The binder covers a surface of a ParB/Sulfiredoxin domain-containing protein made up of an exposed helix, proline-rich loops and a stretch of lysines and arginines. It is a 67-residue minibinder whose two helices are joined by an acidic loop.

Target sequence: MMTEPTNRRAMNGLRRMSTMSWELVEVACLRPHEQTLPWRVEEMVEKIQRNKYFHKPLLVDRSTMTILDGHHRHQASLRLGLKRVPAMVFDYQEDERIVVEAWPPTPRGSVSKALVVQMAENGLLMEPKSSKHSIHVDIPRLRIPLEALTS

Starting binder: MSEEELEDAAFEEFQKEMLANALDDDEDEEVTPEYIAKYSEELREYFELYRDYYIERYKKKHLERNQ

Backbone model:
């Protein structure tokens, strides 16, 4: 009788790491804080269309729906007409597992979590790749069919 | 190192890091010389927005190692 998780002995038990769960979020609710690179958006659209599935969750702040990572996938989602995307949703300002630093610099110095959220809430965008988020949690690989995301 | 050589080195480092960050969403993609060459002009535009910063970052990294 296979009543236990079928992969307990192969995956999570061997690594002794907790995987953070992901959920589908509405694309229209997401607030970017960073500009995108035009050529990378085009590459991302082509990749997602070729694959026919969405491959990696965005990282999002729970309280503000600020995009922390995944701006190019967000733009691609808009172009593809997707209604939802997978996301790992953090209590960003309190979560020590995610940190942010400036890269490249803003004209005014460092980047903080508060600034990231402030930019998103005010509809303002940093230059591309101004913030660099480092994550100390495994990001799952996904194969969510695009047809599941258009409704 | 001449000023021109320093700027060229800072730009090369910038290209590699910017493209590595841009490709972070695909497990099979690597920054190759061909990919760098493909977007070099666009990357120059972004580098120039904060030229002094990238040059100073590069100097600080190399001055620490050369002291």
């Amino acid at each position: 009788m296979m009543t236990e998780p079928t992969n307990r002995r192969a995956m999570n038990g061997l690594r002794r790491m907790s995987t953070m769960s992901w959920e589908l979020v509405e694309v229209a609710c997401l607030r970017p804080h960073e500009q995108t690179l035009p050529w990378r958006v085009e590459e991302m659209v082509e990749k997602i269309q070729r694959n026919k599935y969405f491959h990696k969750p965005l990282l999002v702040d729970r309280s503000t729906m600020t995009i922390l990572d995944g701006h190019h996938r967000h733009q691609a989602s808009l172009r593809l007409g997707l209604k939802r995307v997978p996301a790992m949703v953090f209590d960003y300002q309190e979560d020590e597992r995610i940190v942010v630093e400036a890269w490249p610099p803003t004209p005014r110095g460092s980047v903080s979590k508060a600034l990231v959220v402030q930019m998103a809430e005010n509809g303002l965008l940093m230059e591309p790749k101004s913030s660099k988020h480092s994550i100390h949690v495994d990001i799952p690989r996904l194969r969510i069919p695009l047809e599941a995301l258009t409704s | 190192m001449s000023e021109e050589e320093l700027e060229d080195a800072a730009f090369e480092e910038f290209q590699k890091e910017m493209l590595a960050n841009a490709l972070d969403d695909d497990e099979d993609e690597e920054v190759t010389p061909e990919y760098i060459a493909k977007y070099s002009e666009e990357l120059r535009e972004y580098f120039e927005l904060y030229r002094d910063y990238y040059i100073e970052r590069y100097k600080k990294k190399h001055l620490e190692r050369n002291q």

All structures and outcomes here are computed predictions, unverified by measurement. Each variant is made from and compared with the template, the best design so far, which stays in place unless a replacement is stated.

## Variant 1

A colleague expects Leu23→Asn/Tyr53→Met to bind more poorly than the template. Do you agree?

Result: Yes, predicted binding is far weaker. In the template, Tyr53 rests on target Pro105 and Leu23 grazes target Arg40. The variant cannot be placed reliably, so its contacts offer no explanation.

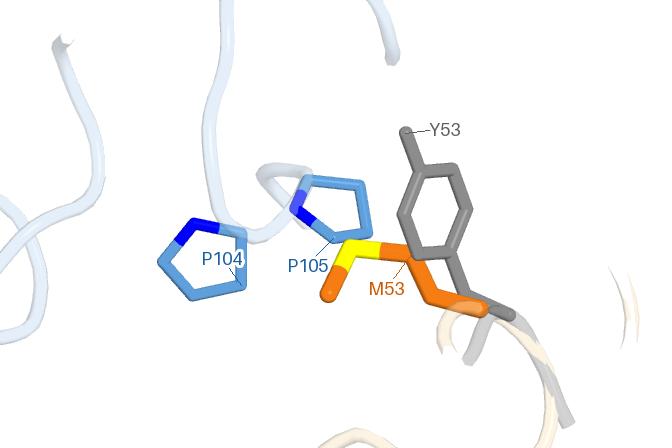
Tyr53→Met, overlaid on the template's pose near target Pro104 and Pro105, with the old side chain gray, the new orange and target residues blue. Each close-up shows one of several predicted models, with close polar atoms joined by dashes; the description keeps to bonds found in a majority of the models.

## Variant 2

Does predicted binding survive Tyr35→Thr/Tyr39→Leu intact?

Result: No, it weakens. Both binder tyrosines hydrogen-bond to target Glu43, and Tyr39 also lies against target Trp39. Losing these contacts may be the cause, though the variant's placement is uncertain.

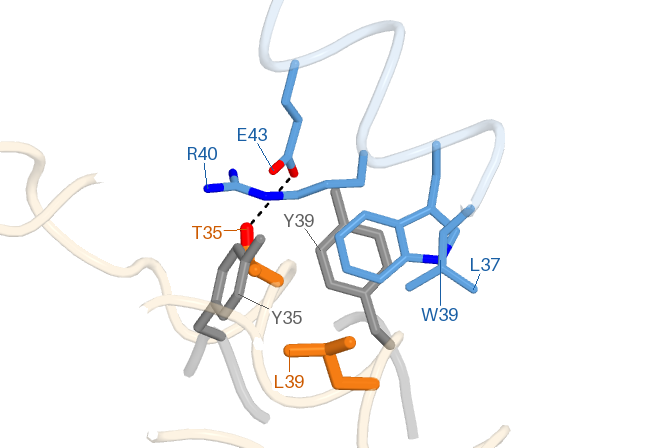
Tyr35→Thr/Tyr39→Leu beside target Trp39 and Glu43.

## Variant 3

Does Glu27→Asp/Tyr50→Met hurt binding?

Result: No, predicted binding is essentially unchanged. Asp27 preserves the salt bridge to target Arg141, while Met50 still touches target Pro107 but leaves Glu127. The shorter acid seems sufficient here.

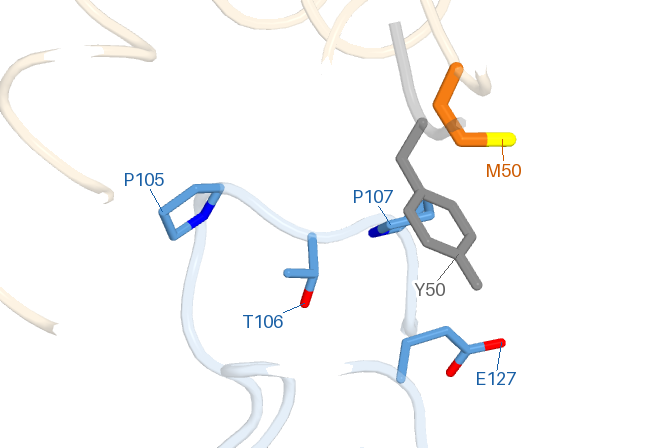
Tyr50→Met near target Pro107 and Glu127.

## Variant 4

What verdict would you give Met18→Phe/Tyr39→Arg?

Result: Favourable; predicted binding goes up, and this becomes the template. In the first helix, residue 18 moves from target Lys129 to Leu37, a natural hydrophobic partner for a ring. In the second, Arg39 stays against target Trp39 and replaces a hydrogen bond to target Glu43 with a salt bridge. Either substitution could supply the gain.

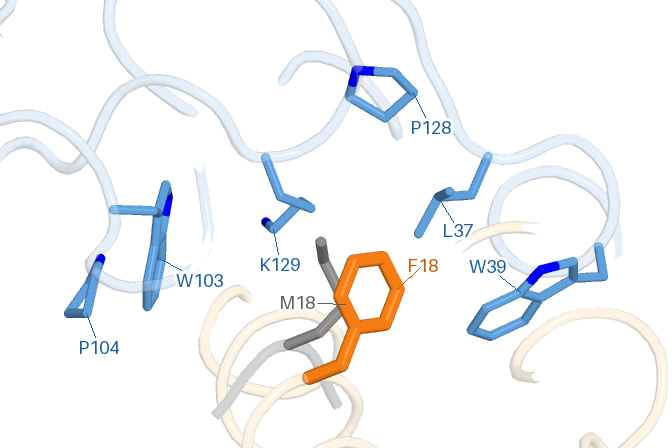
Met18→Phe among target Leu37, Trp103 and Lys129.

## Variant 5

Would Phe18→Leu/Leu23→Phe bind more weakly than the template, or more strongly?

Result: More weakly, by prediction. Leu18 leaves target Leu37 for Lys129. Phe23 still contacts target Arg40, but binder Asp25 loses its salt bridge to that arginine. Both losses may contribute.

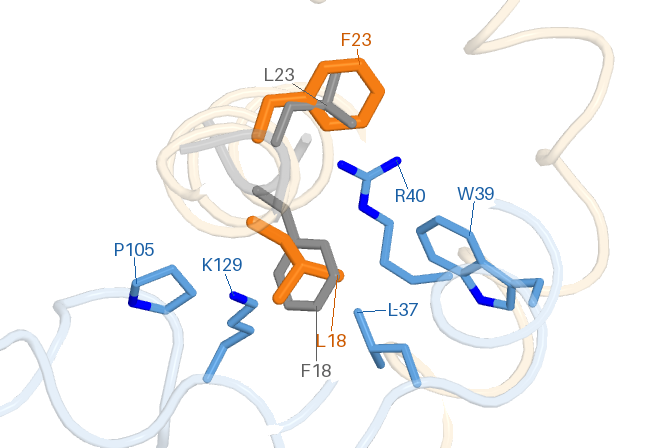
Phe18→Leu/Leu23→Phe near target Leu37, Arg40 and Lys129.

## Variant 6

Is a colleague justified in expecting poorer binding from Ala9→Gly/Glu29→Asp?

Result: No, predicted binding is stronger, and both substitutions are carried forward. In the loop, Asp29 keeps the bridge to target Arg40 and no longer sits near target Glu43, plausibly easing repulsion. Binder Asp28 takes over its pairing with target Lys47. Residue 9 has no lasting target contact in either form, though it could act indirectly.

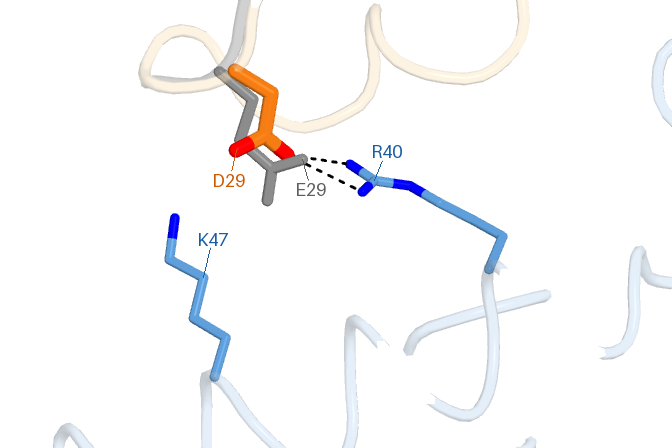
Glu29→Asp beside target Arg40 and Lys47.

## Variant 7

Does binding come through Glu17→Phe/Ala22→Glu intact?

Result: No, it is predicted to weaken sharply. Phe17 settles on target Trp103, and Glu22 pairs with target Arg40 and Lys129. However, binder Asp25 loses its bridge to Arg40, and binder Asn21 its hydrogen bond to the Lys129 backbone. The new contacts may displace more valuable ones.

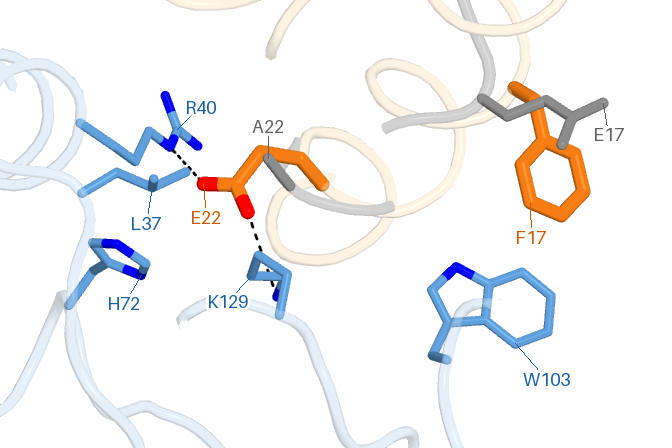
Glu17→Phe/Ala22→Glu near target Arg40, Trp103 and Lys129.

## Variant 8

Does Asp26→Gln/Tyr54→Leu harm binding?

Result: Yes, predicted binding suffers badly. Neutral Gln26 touches target Lys47 without the former salt bridge, and Leu54 loses the tyrosine's hold on target Pro104. A charge pair and a ring-on-proline contact vanish together, so their costs cannot be separated.

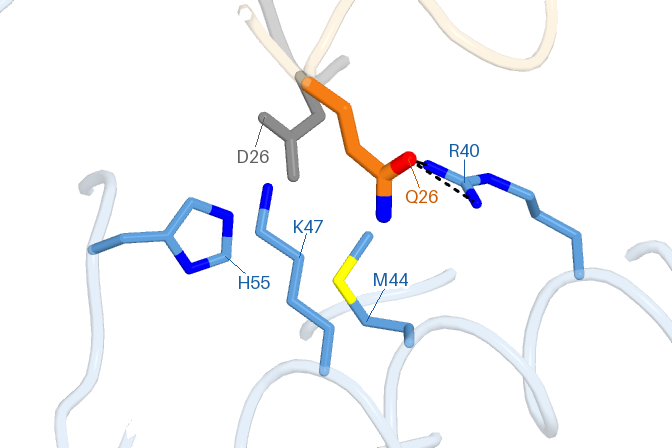
Asp26→Gln near target Met44 and Lys47.

## Variant 9

How would you judge Phe18→Tyr/Tyr54→Trp?

Result: Neutral; predicted binding is flat. Tyr18 retains target Leu37, Trp54 retains target Pro104, and both reach target Trp103. Other aromatic rings seem acceptable, although the added contact brings no evident gain.

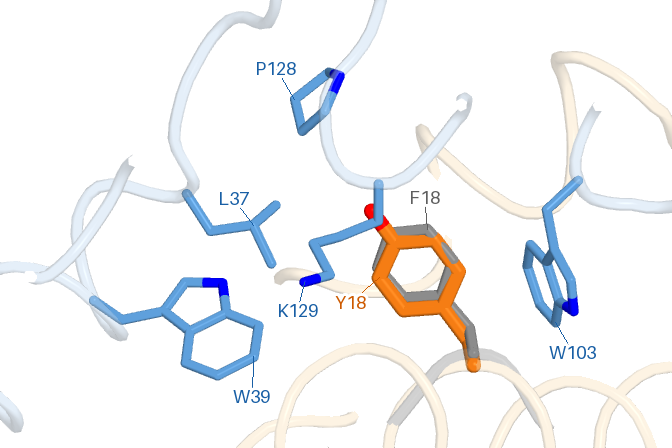
Phe18→Tyr beside target Leu37 and Trp103.

## Variant 10

Would Ala22→Val/Glu45→Gln make binding weaker or stronger?

Result: Stronger, as modelled, making this the template. Where Ala22 only brushes the surface, Val22 nestles against target Leu37, Trp39 and Arg40. Its branched, nonpolar side chain probably fills spare room. Residue 45 makes no steady contact before or after, but its contribution is not tested separately.

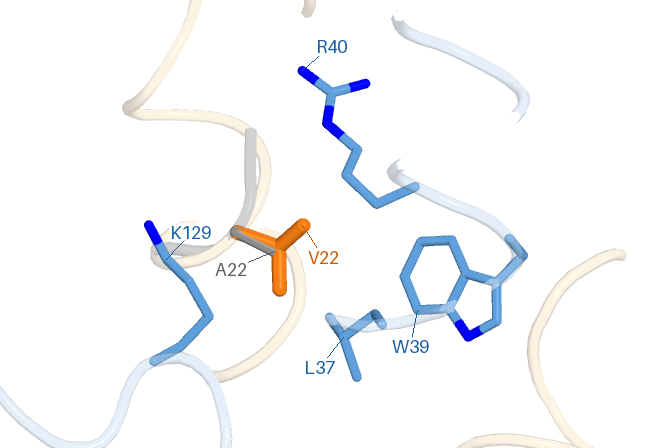
Ala22→Val among target Leu37, Trp39 and Arg40.

## Variant 11

A colleague thinks Asn21→Asp/Val22→Ala binds more poorly than the template. What is your opinion?

Result: The prediction agrees with the colleague. Asp21 forms salt bridges with target Lys129 and Lys132, but gives up the hydrogen bond to the Lys129 backbone and contact with target Trp103. Ala22 surrenders valine's packing. The new charge pairs apparently cannot compensate.

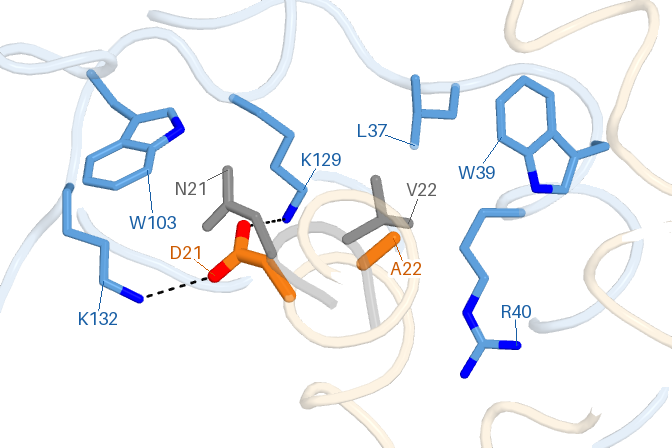
Asn21→Asp/Val22→Ala near target Leu37, Lys129 and Lys132.

## Variant 12

Does predicted binding survive Leu19→Val/Leu23→Glu intact?

Result: No, it weakens. The shorter Val19 no longer reaches target Trp39. Glu23 trades packing against target Arg40 for a salt bridge with it, but also approaches target Glu43. Lost hydrophobic contact and repulsion are both plausible causes.

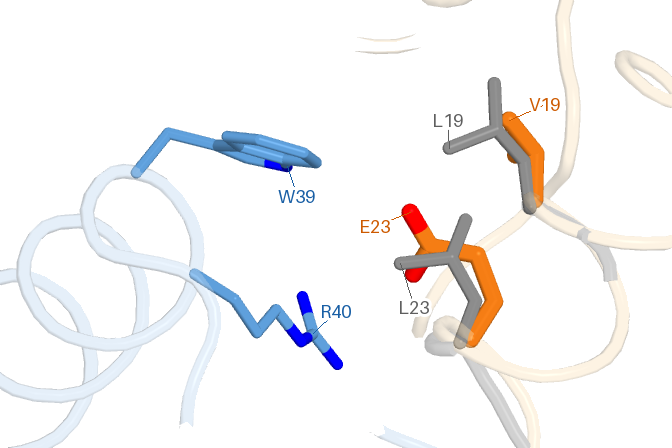
Leu19→Val/Leu23→Glu beside target Trp39 and Arg40.

## Variant 13

Does Phe18→Thr/Asp25→Leu hurt binding?

Result: Yes, the predicted loss is large. Thr18 lacks the ring's contacts with target Leu37 and Trp103. Leu25 loses both the salt bridge to target Arg40 and a backbone hydrogen bond to target Lys56. The binder shifts, perhaps because neighbouring anchors go at once.

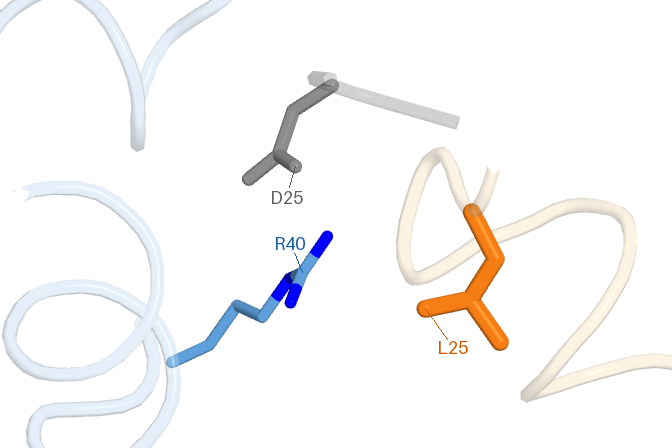
Asp25→Leu near target Arg40, with the template overlaid on the new pose.

## Variant 14

What is your verdict on Asp28→Trp/Tyr54→Val?

Result: Unfavourable; predicted binding goes down. Asp28 pairs with target Lys47 and Arg141, and Tyr54 leans on target Pro104, whereas neither replacement holds a contact. New interactions from binder Tyr53 to target Pro105 and Pro107 seem insufficient to offset this.

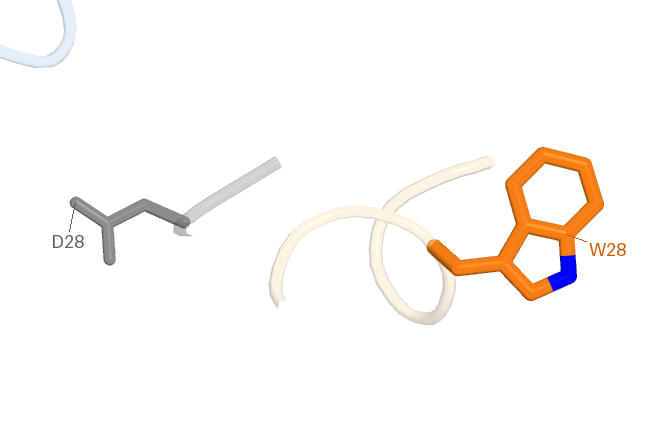
Asp28→Trp, with the template overlaid on the new pose and no target residue near enough to draw.

## Variant 15

Would Glu17→Trp/Glu42→Leu bind more weakly or more strongly?

Result: Far more weakly, by prediction. Trp17 gains contact with target Trp103 and Pro104, and Leu42 touches target Trp39 as the glutamate does. Yet binder Asn21 loses target Lys129, and Asp25 loses its backbone bond to target Lys56. As in variant 7, a ring at 17 may disturb the first helix's seating.

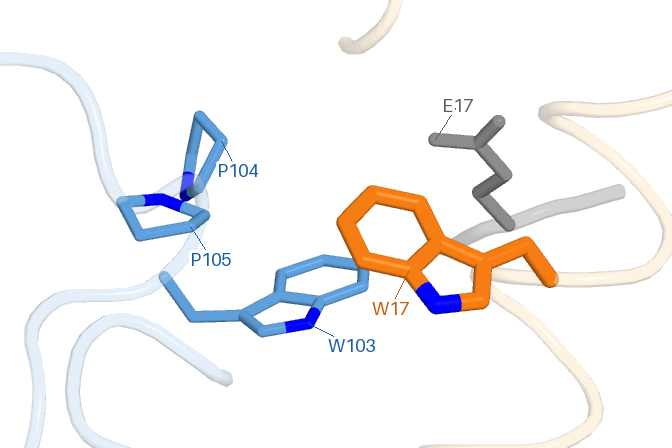
Glu17→Trp beside target Trp103 and Pro104.

## Variant 16

Is it true, as a colleague suspects, that Glu27→Trp/Tyr46→Gln binds more poorly?

Result: No, predicted binding is comparable. Trp27 exchanges a salt bridge for packing across target His55, Lys56, Ile139 and Arg141. Gln46 keeps target Leu37 but loses Pro128. The gains and losses may cancel.

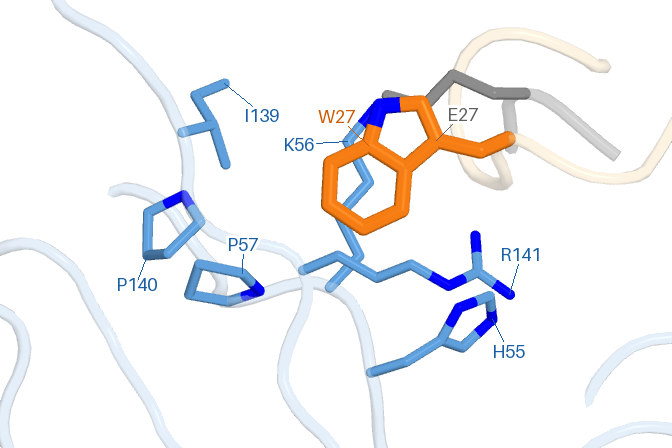
Glu27→Trp among target His55, Lys56, Ile139 and Arg141.

## Variant 17

Does binding remain intact after Asp25→Tyr/Tyr35→Met?

Result: No, predicted binding falls steeply. Tyr25 touches target Arg40 and hydrogen-bonds to target Glu43, but cannot make aspartate's salt bridge. Met35 loses target Trp39 and Glu43. The binder shifts and its Asn21 disengages from target Lys129, suggesting that the damage spreads beyond the substituted sites.

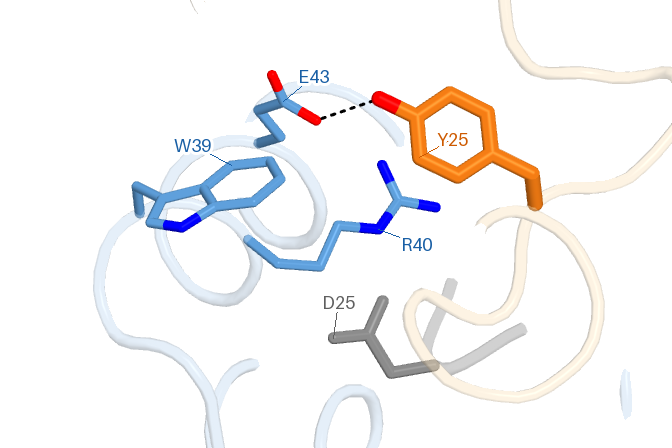
Asp25→Tyr near target Arg40 and Glu43, with the template overlaid on the new pose.

## Variant 18

Does Asp25→Tyr/Tyr54→Phe impair binding?

Result: Yes, severely in the prediction. Phe54 keeps target Pro104 and adds Trp103, while Tyr25 again meets target Arg40 without a salt bridge. The binder shifts whenever Asp25 is replaced, which makes that loss the likelier cause.

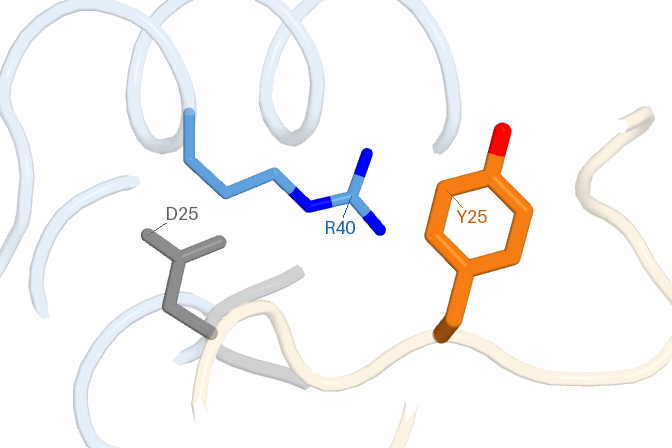
Asp25→Tyr beside target Arg40, with the template overlaid on the new pose.

## Variant 19

Would Val22→Gln/Glu27→Tyr weaken or strengthen binding?

Result: Weaken it, as modelled. Tyr27 trades its salt bridge for broad packing and hydrogen bonds to the backbone of target Ile139 and Pro140. Polar Gln22 leaves valine's site and bonds to the backbone of target Lys129 in place of binder Asn21, while Phe18 loses target Leu37 and Trp103. That disruption probably outweighs the loop's gains.

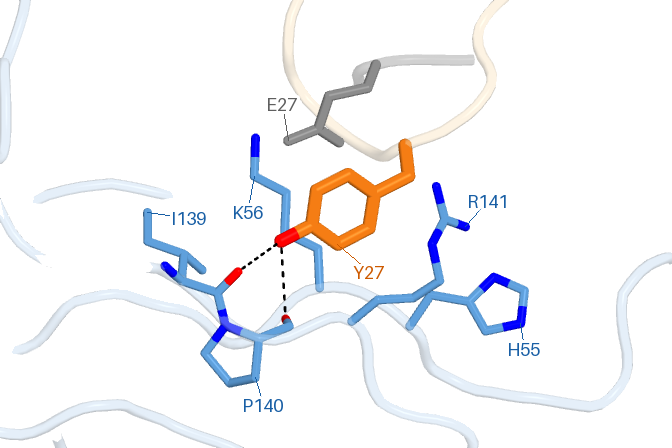
Glu27→Tyr near target His55, Ile139, Pro140 and Arg141.

## The final design

The best design is variant 10, predicted to bind far better than the start. It carries Ala9→Gly/Met18→Phe/Ala22→Val/Glu29→Asp/Tyr39→Arg/Glu45→Gln.

Final binder: MSEEELEDGAFEEFQKEFLANVLDDDEDDEVTPEYIAKRSEELRQYFELYRDYYIERYKKKHLERNQ

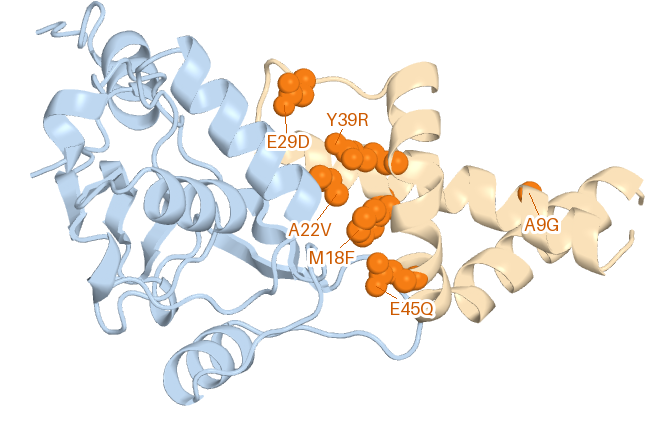
The final complex, with the target pale blue, the binder pale orange and side chains that differ from the start as orange spheres.

Because substitutions come in pairs, preferences at single positions are inferences. On the binder's first helix, the predictions favour an aromatic ring at 18, valine at 22 and leucines at 19 and 23, together covering target Leu37, Trp39, Arg40 and Trp103. They also favour Asn21 bonded to the backbone of target Lys129 and, especially, Asp25 paired with target Arg40.

In the loop, they favour acids facing target Arg40, Lys47 and Arg141, although position 27 can accept tryptophan. On the second helix, they favour Tyr35 and Arg39 against target Trp39 and Glu43, and an aromatic residue at 54 on target Pro104.

The predictions argue against bulky rings at 17, long polar side chains at 22, acids close to target Glu43, and new contacts gained by dislodging binder Asn21 or breaking Asp25's salt bridge.